# Minibinder substitutions against a BMC domain-containing protein

The target is a BMC domain-containing protein from Ignavibacteriota.

Target sequence: MDFESLGIFETSSVSSLLKALEGMQKQKSIKFVGKQVLGEGISAAFVSGKLGAVNLALTAGAEAISSSNEFRSMHIIPLPHKNLFSIIGIKKN

Starting binder sequence: PRKFILEDPEGKKVLITSVVNFIIALAHLMGRKGGTDPKKEGTSSKSQRELFKMMRKTDPKKLKLFHIDAEGNVREITLEEGFEYLKEWIEELQ

This is the structural model for those sequences.
Amino acid sequence: MDFESLGIFETSSVSSLLKALEGMQKQKSIKFVGKQVLGEGISAAFVSGKLGAVNLALTAGAEAISSSNEFRSMHIIPLPHKNLFSIIGIKKN
Amino acid sequence: PRKFILEDPEGKKVLITSVVNFIIALAHLMGRKGGTDPKKEGTSSKSQRELFKMMRKTDPKKLKLFHIDAEGNVREITLEEGFEYLKEWIEELQ
Repeated sequence: MDFESLGIFETSSVSSLLKALEGMQKQKSIKFVGKQVLGEGISAAFVSGKLGAVNLALTAGAEAISSSNEFRSMHIIPLPHKNLFSIIGIKKN
Repeated sequence: PRKFILEDPEGKKVLITSVVNFIIALAHLMGRKGGTDPKKEGTSSKSQRELFKMMRKTDPKKLKLFHIDAEGNVREITLEEGFEYLKEWIEELQ
């Protein structure tokens, strides 16, 4: 298996994060790793997959909520350290 | 709540109180190829914008990471210590 990239998508509300997740999940080759609610409605979703797939997924998430002011950021860490994956809870089913 | 500081060689400090920002900072400090540059920025918080500004301007090898405990004591920490704090923080949020 090729090395996985980590995508981070951050919003200012849980509802917009969930809507963005719906857009991101249209990319079937990515894996949802976790969700964190950070307080004050600020929320983040973590996804993994090959770099191109993660990039497409994050873009689709941003487009899904493009009409709102609730997008905060999205990031890709192309070569994350193994400890980062284990800490974020990339534990399977 | 957890608090960390990223400091540049000029002594400028950025406070880190968000687990997302801490993850981003740790990834940057690793200095791995491929980078951690933001893919896109929206209406992000002032603290996140200051974090990215510092990271873009400063060689990761020249940045220092600090932890602030519940009593306000500030201690410089290693990258390995940072990962252990992140692990604890994630477990607390779950």

All structures and binding effects here are computed, not measured, and may be mistaken.

## I23W

Judge the I23W variant: does predicted binding to the target drop? Yes, it drops.

Ile23, in the binder's first helix, rests against target Phe46 and Leu84. With tryptophan there, the binder has no reliable modelled placement, so the new contacts cannot be read. The indole is plausibly too bulky for this hydrophobic patch. The starting design remains the template, the best design so far, on which each round builds.

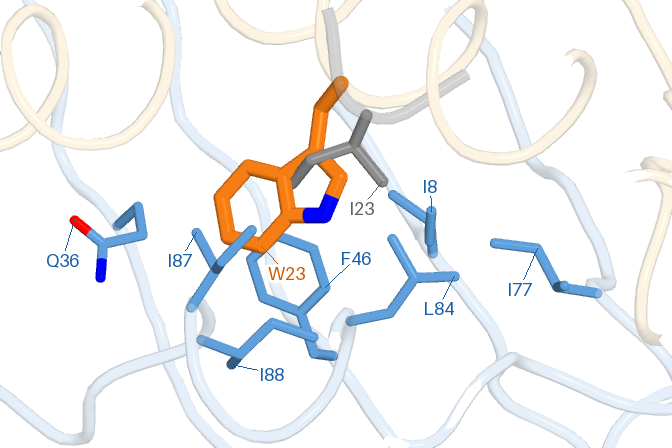
I23W near target Phe46 and Leu84, with the old side chain gray, the new one orange and target residues blue. Dashes in these pictures mark polar contacts in a single prediction; the description keeps to bonds found in a majority of the models.

## D37N+I90V

Could D37N+I90V cost the binder some of its grip? No, the predicted grip stays about as before.

Binder loop residue 37 trades a faint contact with target Ile76 for one with Met74. In the fourth helix, Val90 still meets target Ile87, suggesting that a smaller branched side chain suffices. Binder Lys39 loses its backbone hydrogen bond to target Met74 at no evident net cost. Neither substitution is kept.

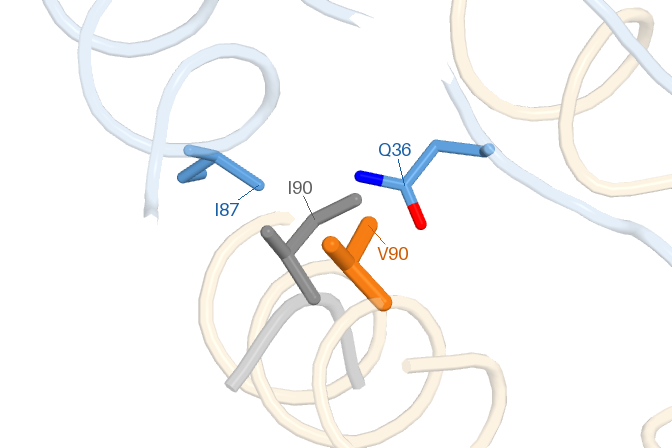
I90V with target Gln36 and Ile87.

## K40Q

Would K40Q tighten or loosen the grip on the target? Likely neither, by the prediction.

Lys40, in the binder's second helix, lies against target Phe71 and Met74 and shares a backbone hydrogen bond with the latter. Gln40 only grazes target Arg72 and Ser73. The contacts do not explain why that loss is tolerated. The template keeps lysine.

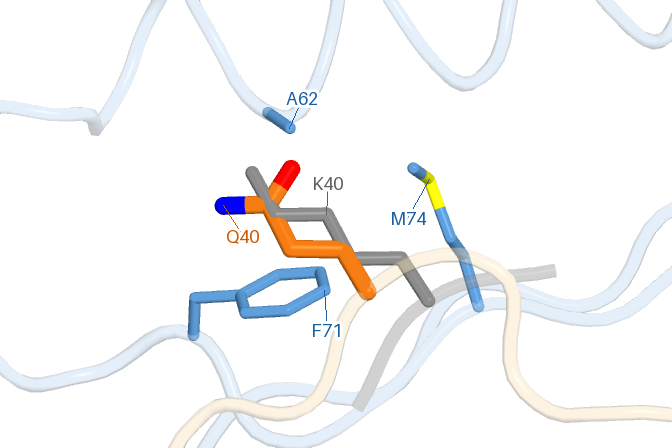
K40Q with target Ala62, Phe71 and Met74.

## G35I

Judge the G35I variant: does modelled binding drop? No, it climbs.

Binder Gly35 sits in a loop that skims target Ile76, Ile77 and Pro78. Isoleucine supplies a hydrophobic side chain that settles against Ile77, and it may also stiffen the loop. Elsewhere, binder Val20 gains contact with target Ile8. These gains apparently outweigh binder Lys39 losing its hydrogen bonds to target Asn55 and Met74, and binder Lys40 leaving target Phe71. G35I enters the template.

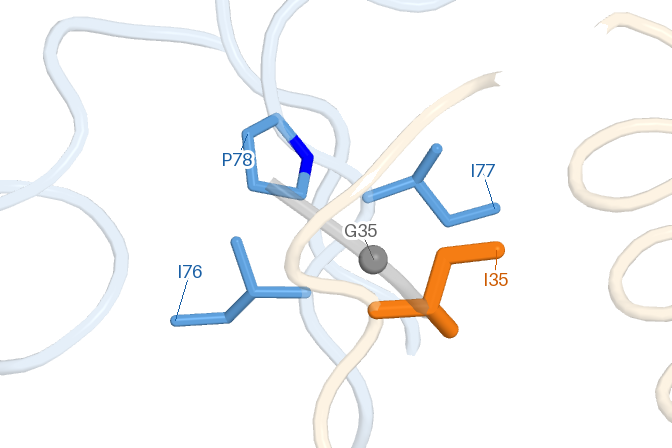
G35I with target Ile76, Ile77 and Pro78.

## K40Q on the Ile35 template

Could K40Q now cost the binder some grip? No, the computed grip is much the same.

Here neither lysine nor glutamine at binder position 40 keeps a consistent contact with the target, so there seems little to gain or lose. The template is unchanged.

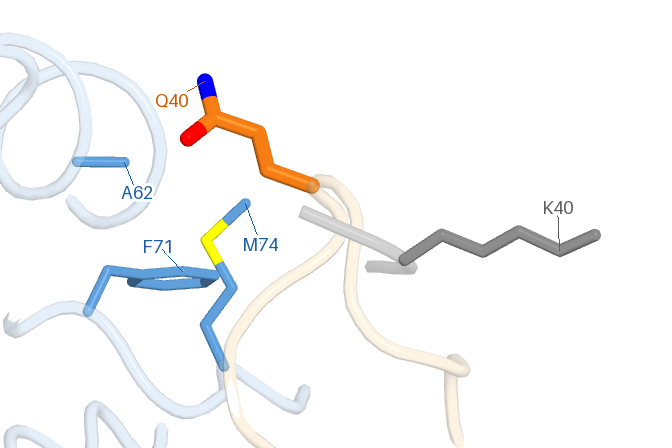
K40Q with target Ala62, Phe71 and Met74, the old binder overlaid on the new pose.

## G34I

Would G34I tighten or loosen the predicted grip? Tighten it.

Binder Gly34 brushes target Ile76 and Pro78, and Ile34 makes similarly light contact with His75, Ile76 and Ile77. The gains appear nearby: binder Met30 reaches target Leu84, while binder Thr36 rests on target His75 and hydrogen-bonds to it. Replacing a flexible glycine may help by shaping the loop and positioning its neighbours. G34I is carried forward.

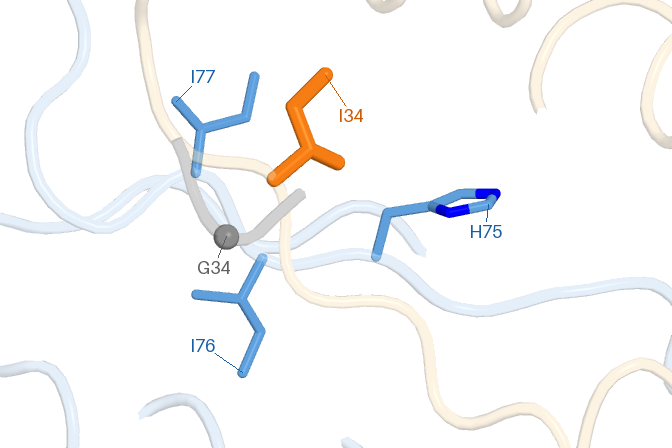
G34I with target His75, Ile76 and Ile77, the old binder overlaid on the new pose.

## D37L

Judge the D37L variant: is binding expected to drop? No, it holds steady.

Binder Asp37 scarcely reaches target Met74. Leucine nestles against target Leu58, Met74 and Ile76 and forms a backbone hydrogen bond with Met74, while binder Lys39 gains contact with target Phe71. Leucine looks suited to these nonpolar neighbours, so the contacts leave the lack of benefit unexplained. Asp37 stays.

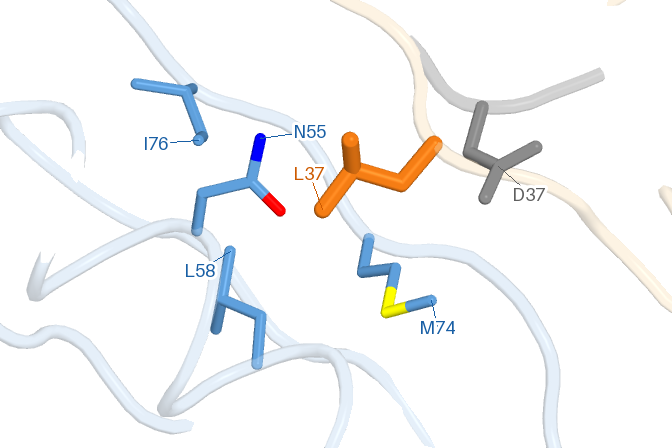
D37L with target Asn55, Leu58, Met74 and Ile76.

## F83R

Could F83R cost the binder some of its hold? Yes, the predicted grip loosens.

Phe83, in the binder's fourth helix, covers target Leu84 and Ile87, whereas arginine only skims target Asn83 and Ile87. A charged group is probably a poor replacement for an aromatic ring on this greasy surface. Binder Met30, Lys87 and Gln94 also lose contact with target Leu84, Ile87 and Lys92, respectively, although binder Arg32 gains target Pro80. The template retains Phe83.

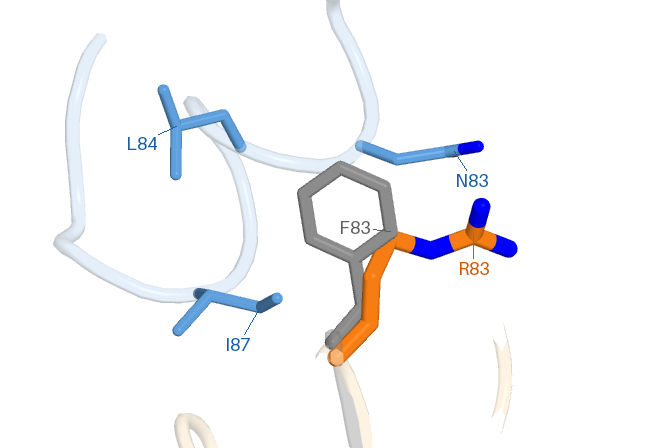
F83R with target Asn83, Leu84 and Ile87.

## R32Y

Would R32Y tighten or loosen the modelled grip? Loosen it.

From its loop, binder Arg32 hydrogen-bonds to the backbone of target Leu79 and leans on His81. Tyrosine lies against target Ile77 and Pro80 instead, and that packing apparently cannot replace the polar anchor. Binder Met30, Lys87 and Gln94 lose the same contacts as in the previous round, which may add to the cost. Arg32 stays.

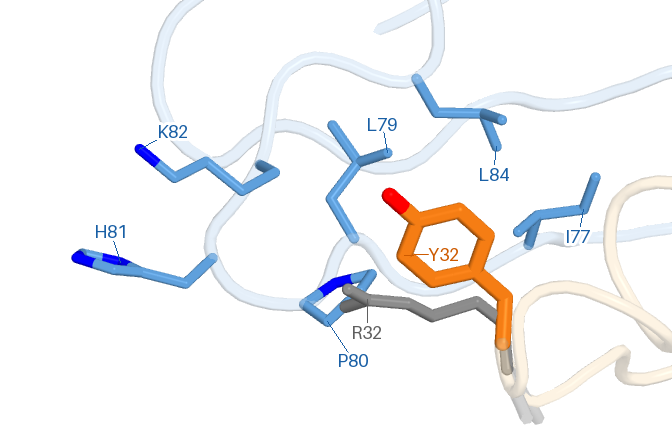
R32Y with target Ile77, Leu79, Pro80 and His81.

## S44Y

Judge the S44Y variant: does computed binding fall? No, it stays about level.

Binder Ser44, a loop residue, shares a backbone hydrogen bond with target Arg72. Tyrosine finds no lasting partner, and binder Thr43 loses its hydrogen bonding to the backbone of target Phe71. Why these losses matter so little is unclear from the contacts. The substitution is set aside.

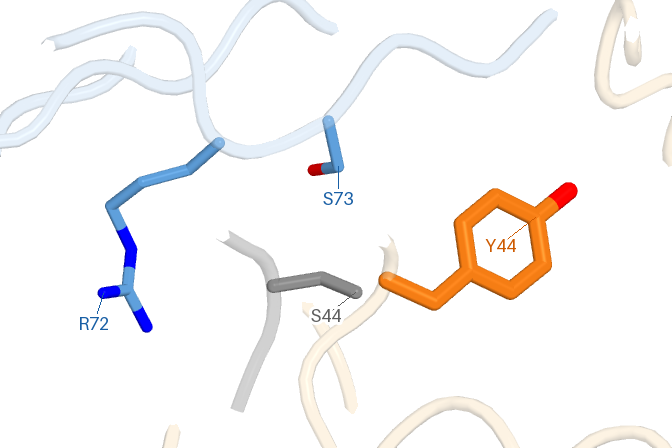
S44Y with target Arg72 and Ser73.

## K40Q+S44M

Could K40Q+S44M cost the binder some of its grip? No, the grip is predicted to tighten.

In this template, binder Lys40 contacts target Met74. Gln40 spreads across target Phe71, Ser73 and Met74 and hydrogen-bonds to the Met74 backbone, a role that suits an amide. Binder Met44 preserves the backbone bond to target Arg72. Binder Thr43 now rests on target Phe71 and shifts its hydrogen bonding from that residue's backbone to Arg72's. Farther away, binder Val20 gains target Glu10, and binder Gln94 leaves target Lys92.

K40Q alone makes little difference on earlier templates and S44M is never tried alone, so neither can take sole credit. Both join the template.

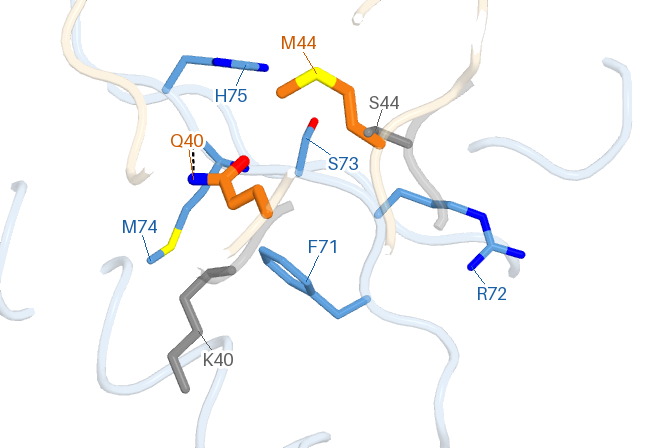
K40Q+S44M with target Phe71, Arg72, Ser73 and Met74.

## F52L

Would F52L tighten or loosen the expected grip? Neither, likely.

Phe52, in the binder's third helix, sits against target His75, which the smaller leucine hardly reaches. Binder Val20 and Gln48 lose their contacts with target Glu10, while binder Lys33 gains target Pro78. The aromatic ring seems dispensable, but with no clear gain the template keeps it.

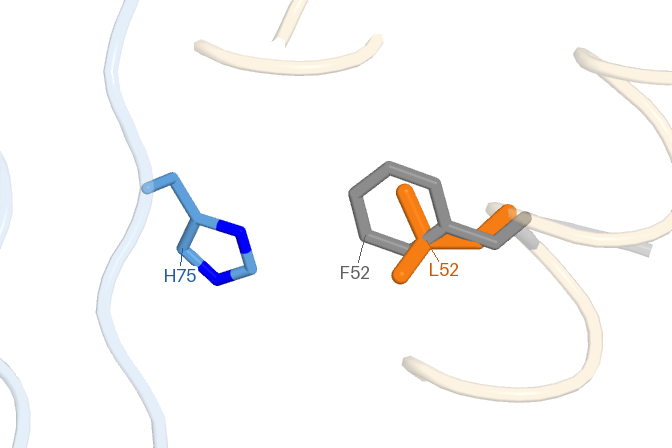
F52L with target His75.

## S18N

Judge the S18N variant: does predicted binding drop? No, it holds steady.

Binder Ser18, in a loop, grazes target Glu10, while asparagine lies against target Leu38. The exchange may be too modest to matter, and it is not kept.

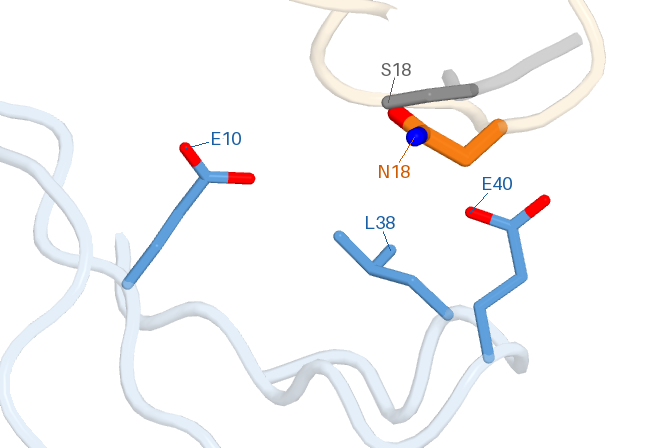
S18N with target Glu10, Leu38 and Glu40.

## T43Y

Could T43Y cost the binder some grip on the target? Yes, the modelled grip loosens.

Thr43, in the binder's second helix, fits against target Phe71 and Arg72 and hydrogen-bonds to the Arg72 backbone. Tyrosine keeps only the Phe71 contact. Binder Met44 loses its backbone bond to target Arg72, and binder Gln48 its hydrogen bonds to target Glu10 and Ser73. The large ring probably disturbs this polar network, at a cost that a new contact between binder Leu93 and target Leu38 cannot cover. Thr43 stays.

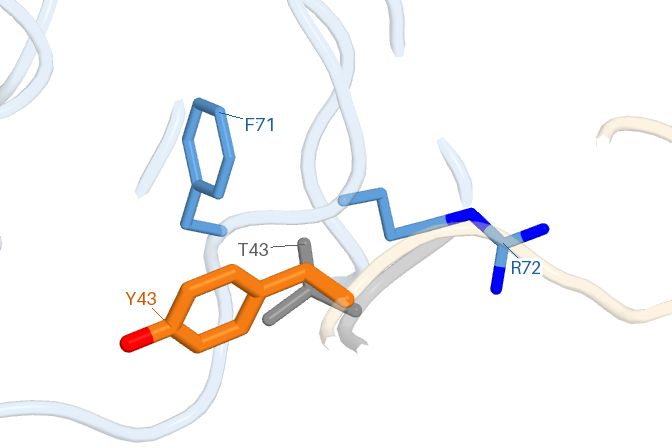
T43Y with target Phe71 and Arg72.

## I24L+F52L

Would I24L+F52L tighten or loosen the computed grip? Tighten it.

In the binder's first helix, Leu24 rests on target His75 just as isoleucine does, while binder Leu52 again has only slight contact with that histidine. F52L alone changes little on this same template, which points to I24L, by itself or together with Leu52. Leucine generally favors a helix more than isoleucine does, but the contacts reveal no cause. Both substitutions are carried forward.

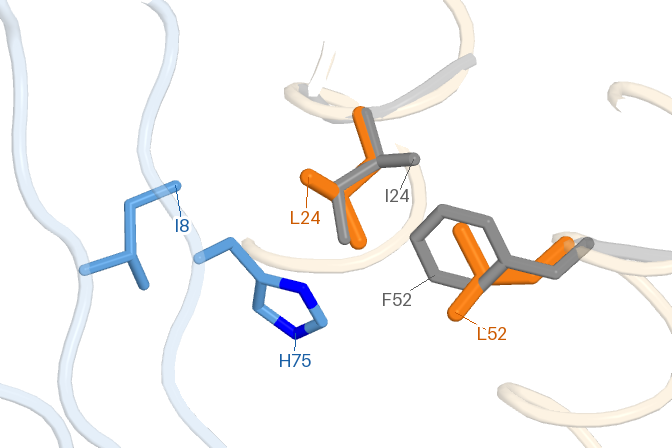
I24L+F52L with target Ile8 and His75.

## I34F

Judge the I34F variant: does predicted binding drop? Yes, it drops.

Binder Ile34 lightly brushes target His75, Ile76 and Ile77. Phenylalanine presses more fully on Ile77, and binder Glu91 gains contact with target Ile90, so the contacts do not account for the decline. Isoleucine outperforms both glycine and phenylalanine here, perhaps because branching near the backbone holds the loop in a useful shape. Ile34 stays.

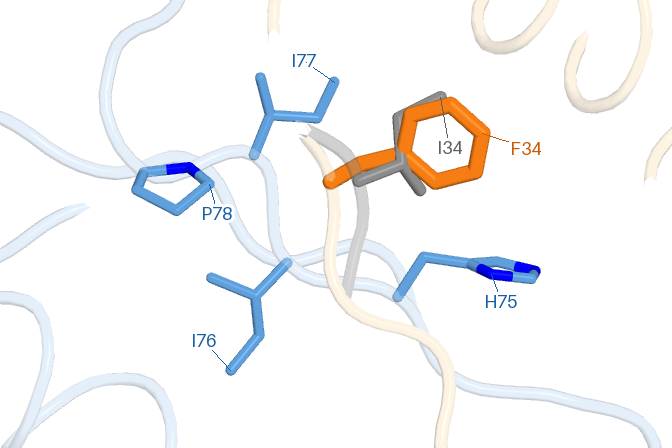
I34F with target His75, Ile76, Ile77 and Pro78.

## I24L+G34I+G35I+K40Q+S44M+F52L

The best design of the series carries these substitutions and is predicted to bind far better than the starting design.

Final binder sequence: PRKFILEDPEGKKVLITSVVNFILALAHLMGRKIITDPKQEGTMSKSQRELLKMMRKTDPKKLKLFHIDAEGNVREITLEEGFEYLKEWIEELQ

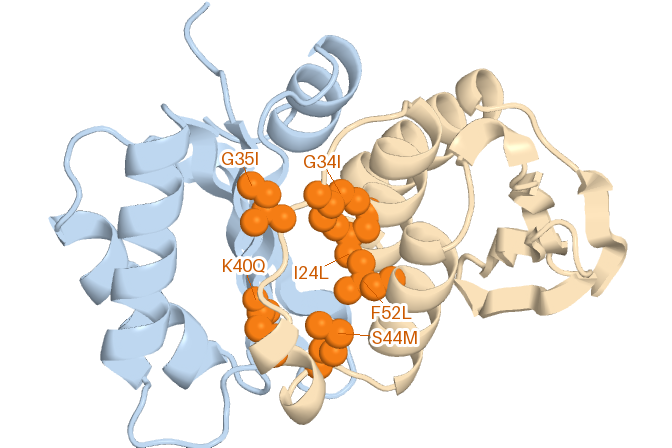
The whole final complex, with the target pale blue, the binder pale orange and side chains that differ from the start as orange spheres.

## What this target wants from a binder

The predictions favor nonpolar side chains over the target's hydrophobic patch. Binder Ile23 meets target Phe46 and Ile88, binder Met30 and Phe83 cover target Leu84, and binder Phe83, Leu86 and Ile90 gather around target Ile87.

Along the target's stretch from Phe71 to His81, they favor polar side chains that can reach its backbone: binder Arg32, Gln40 (kept together with Met44) and a compact Thr43. Binder Thr36 and Gln48 hydrogen-bond to target His75, with leucines preferred as a pair at binder positions 24 and 52 nearby. In the binder's loop, isoleucine is favored over glycine at both 34 and 35.

The predictions argue against large aromatic rings at binder positions 23, 32, 34 and 43, and against arginine in place of Phe83. Extra contact alone, as with D37L or I34F, is no assurance of stronger predicted binding.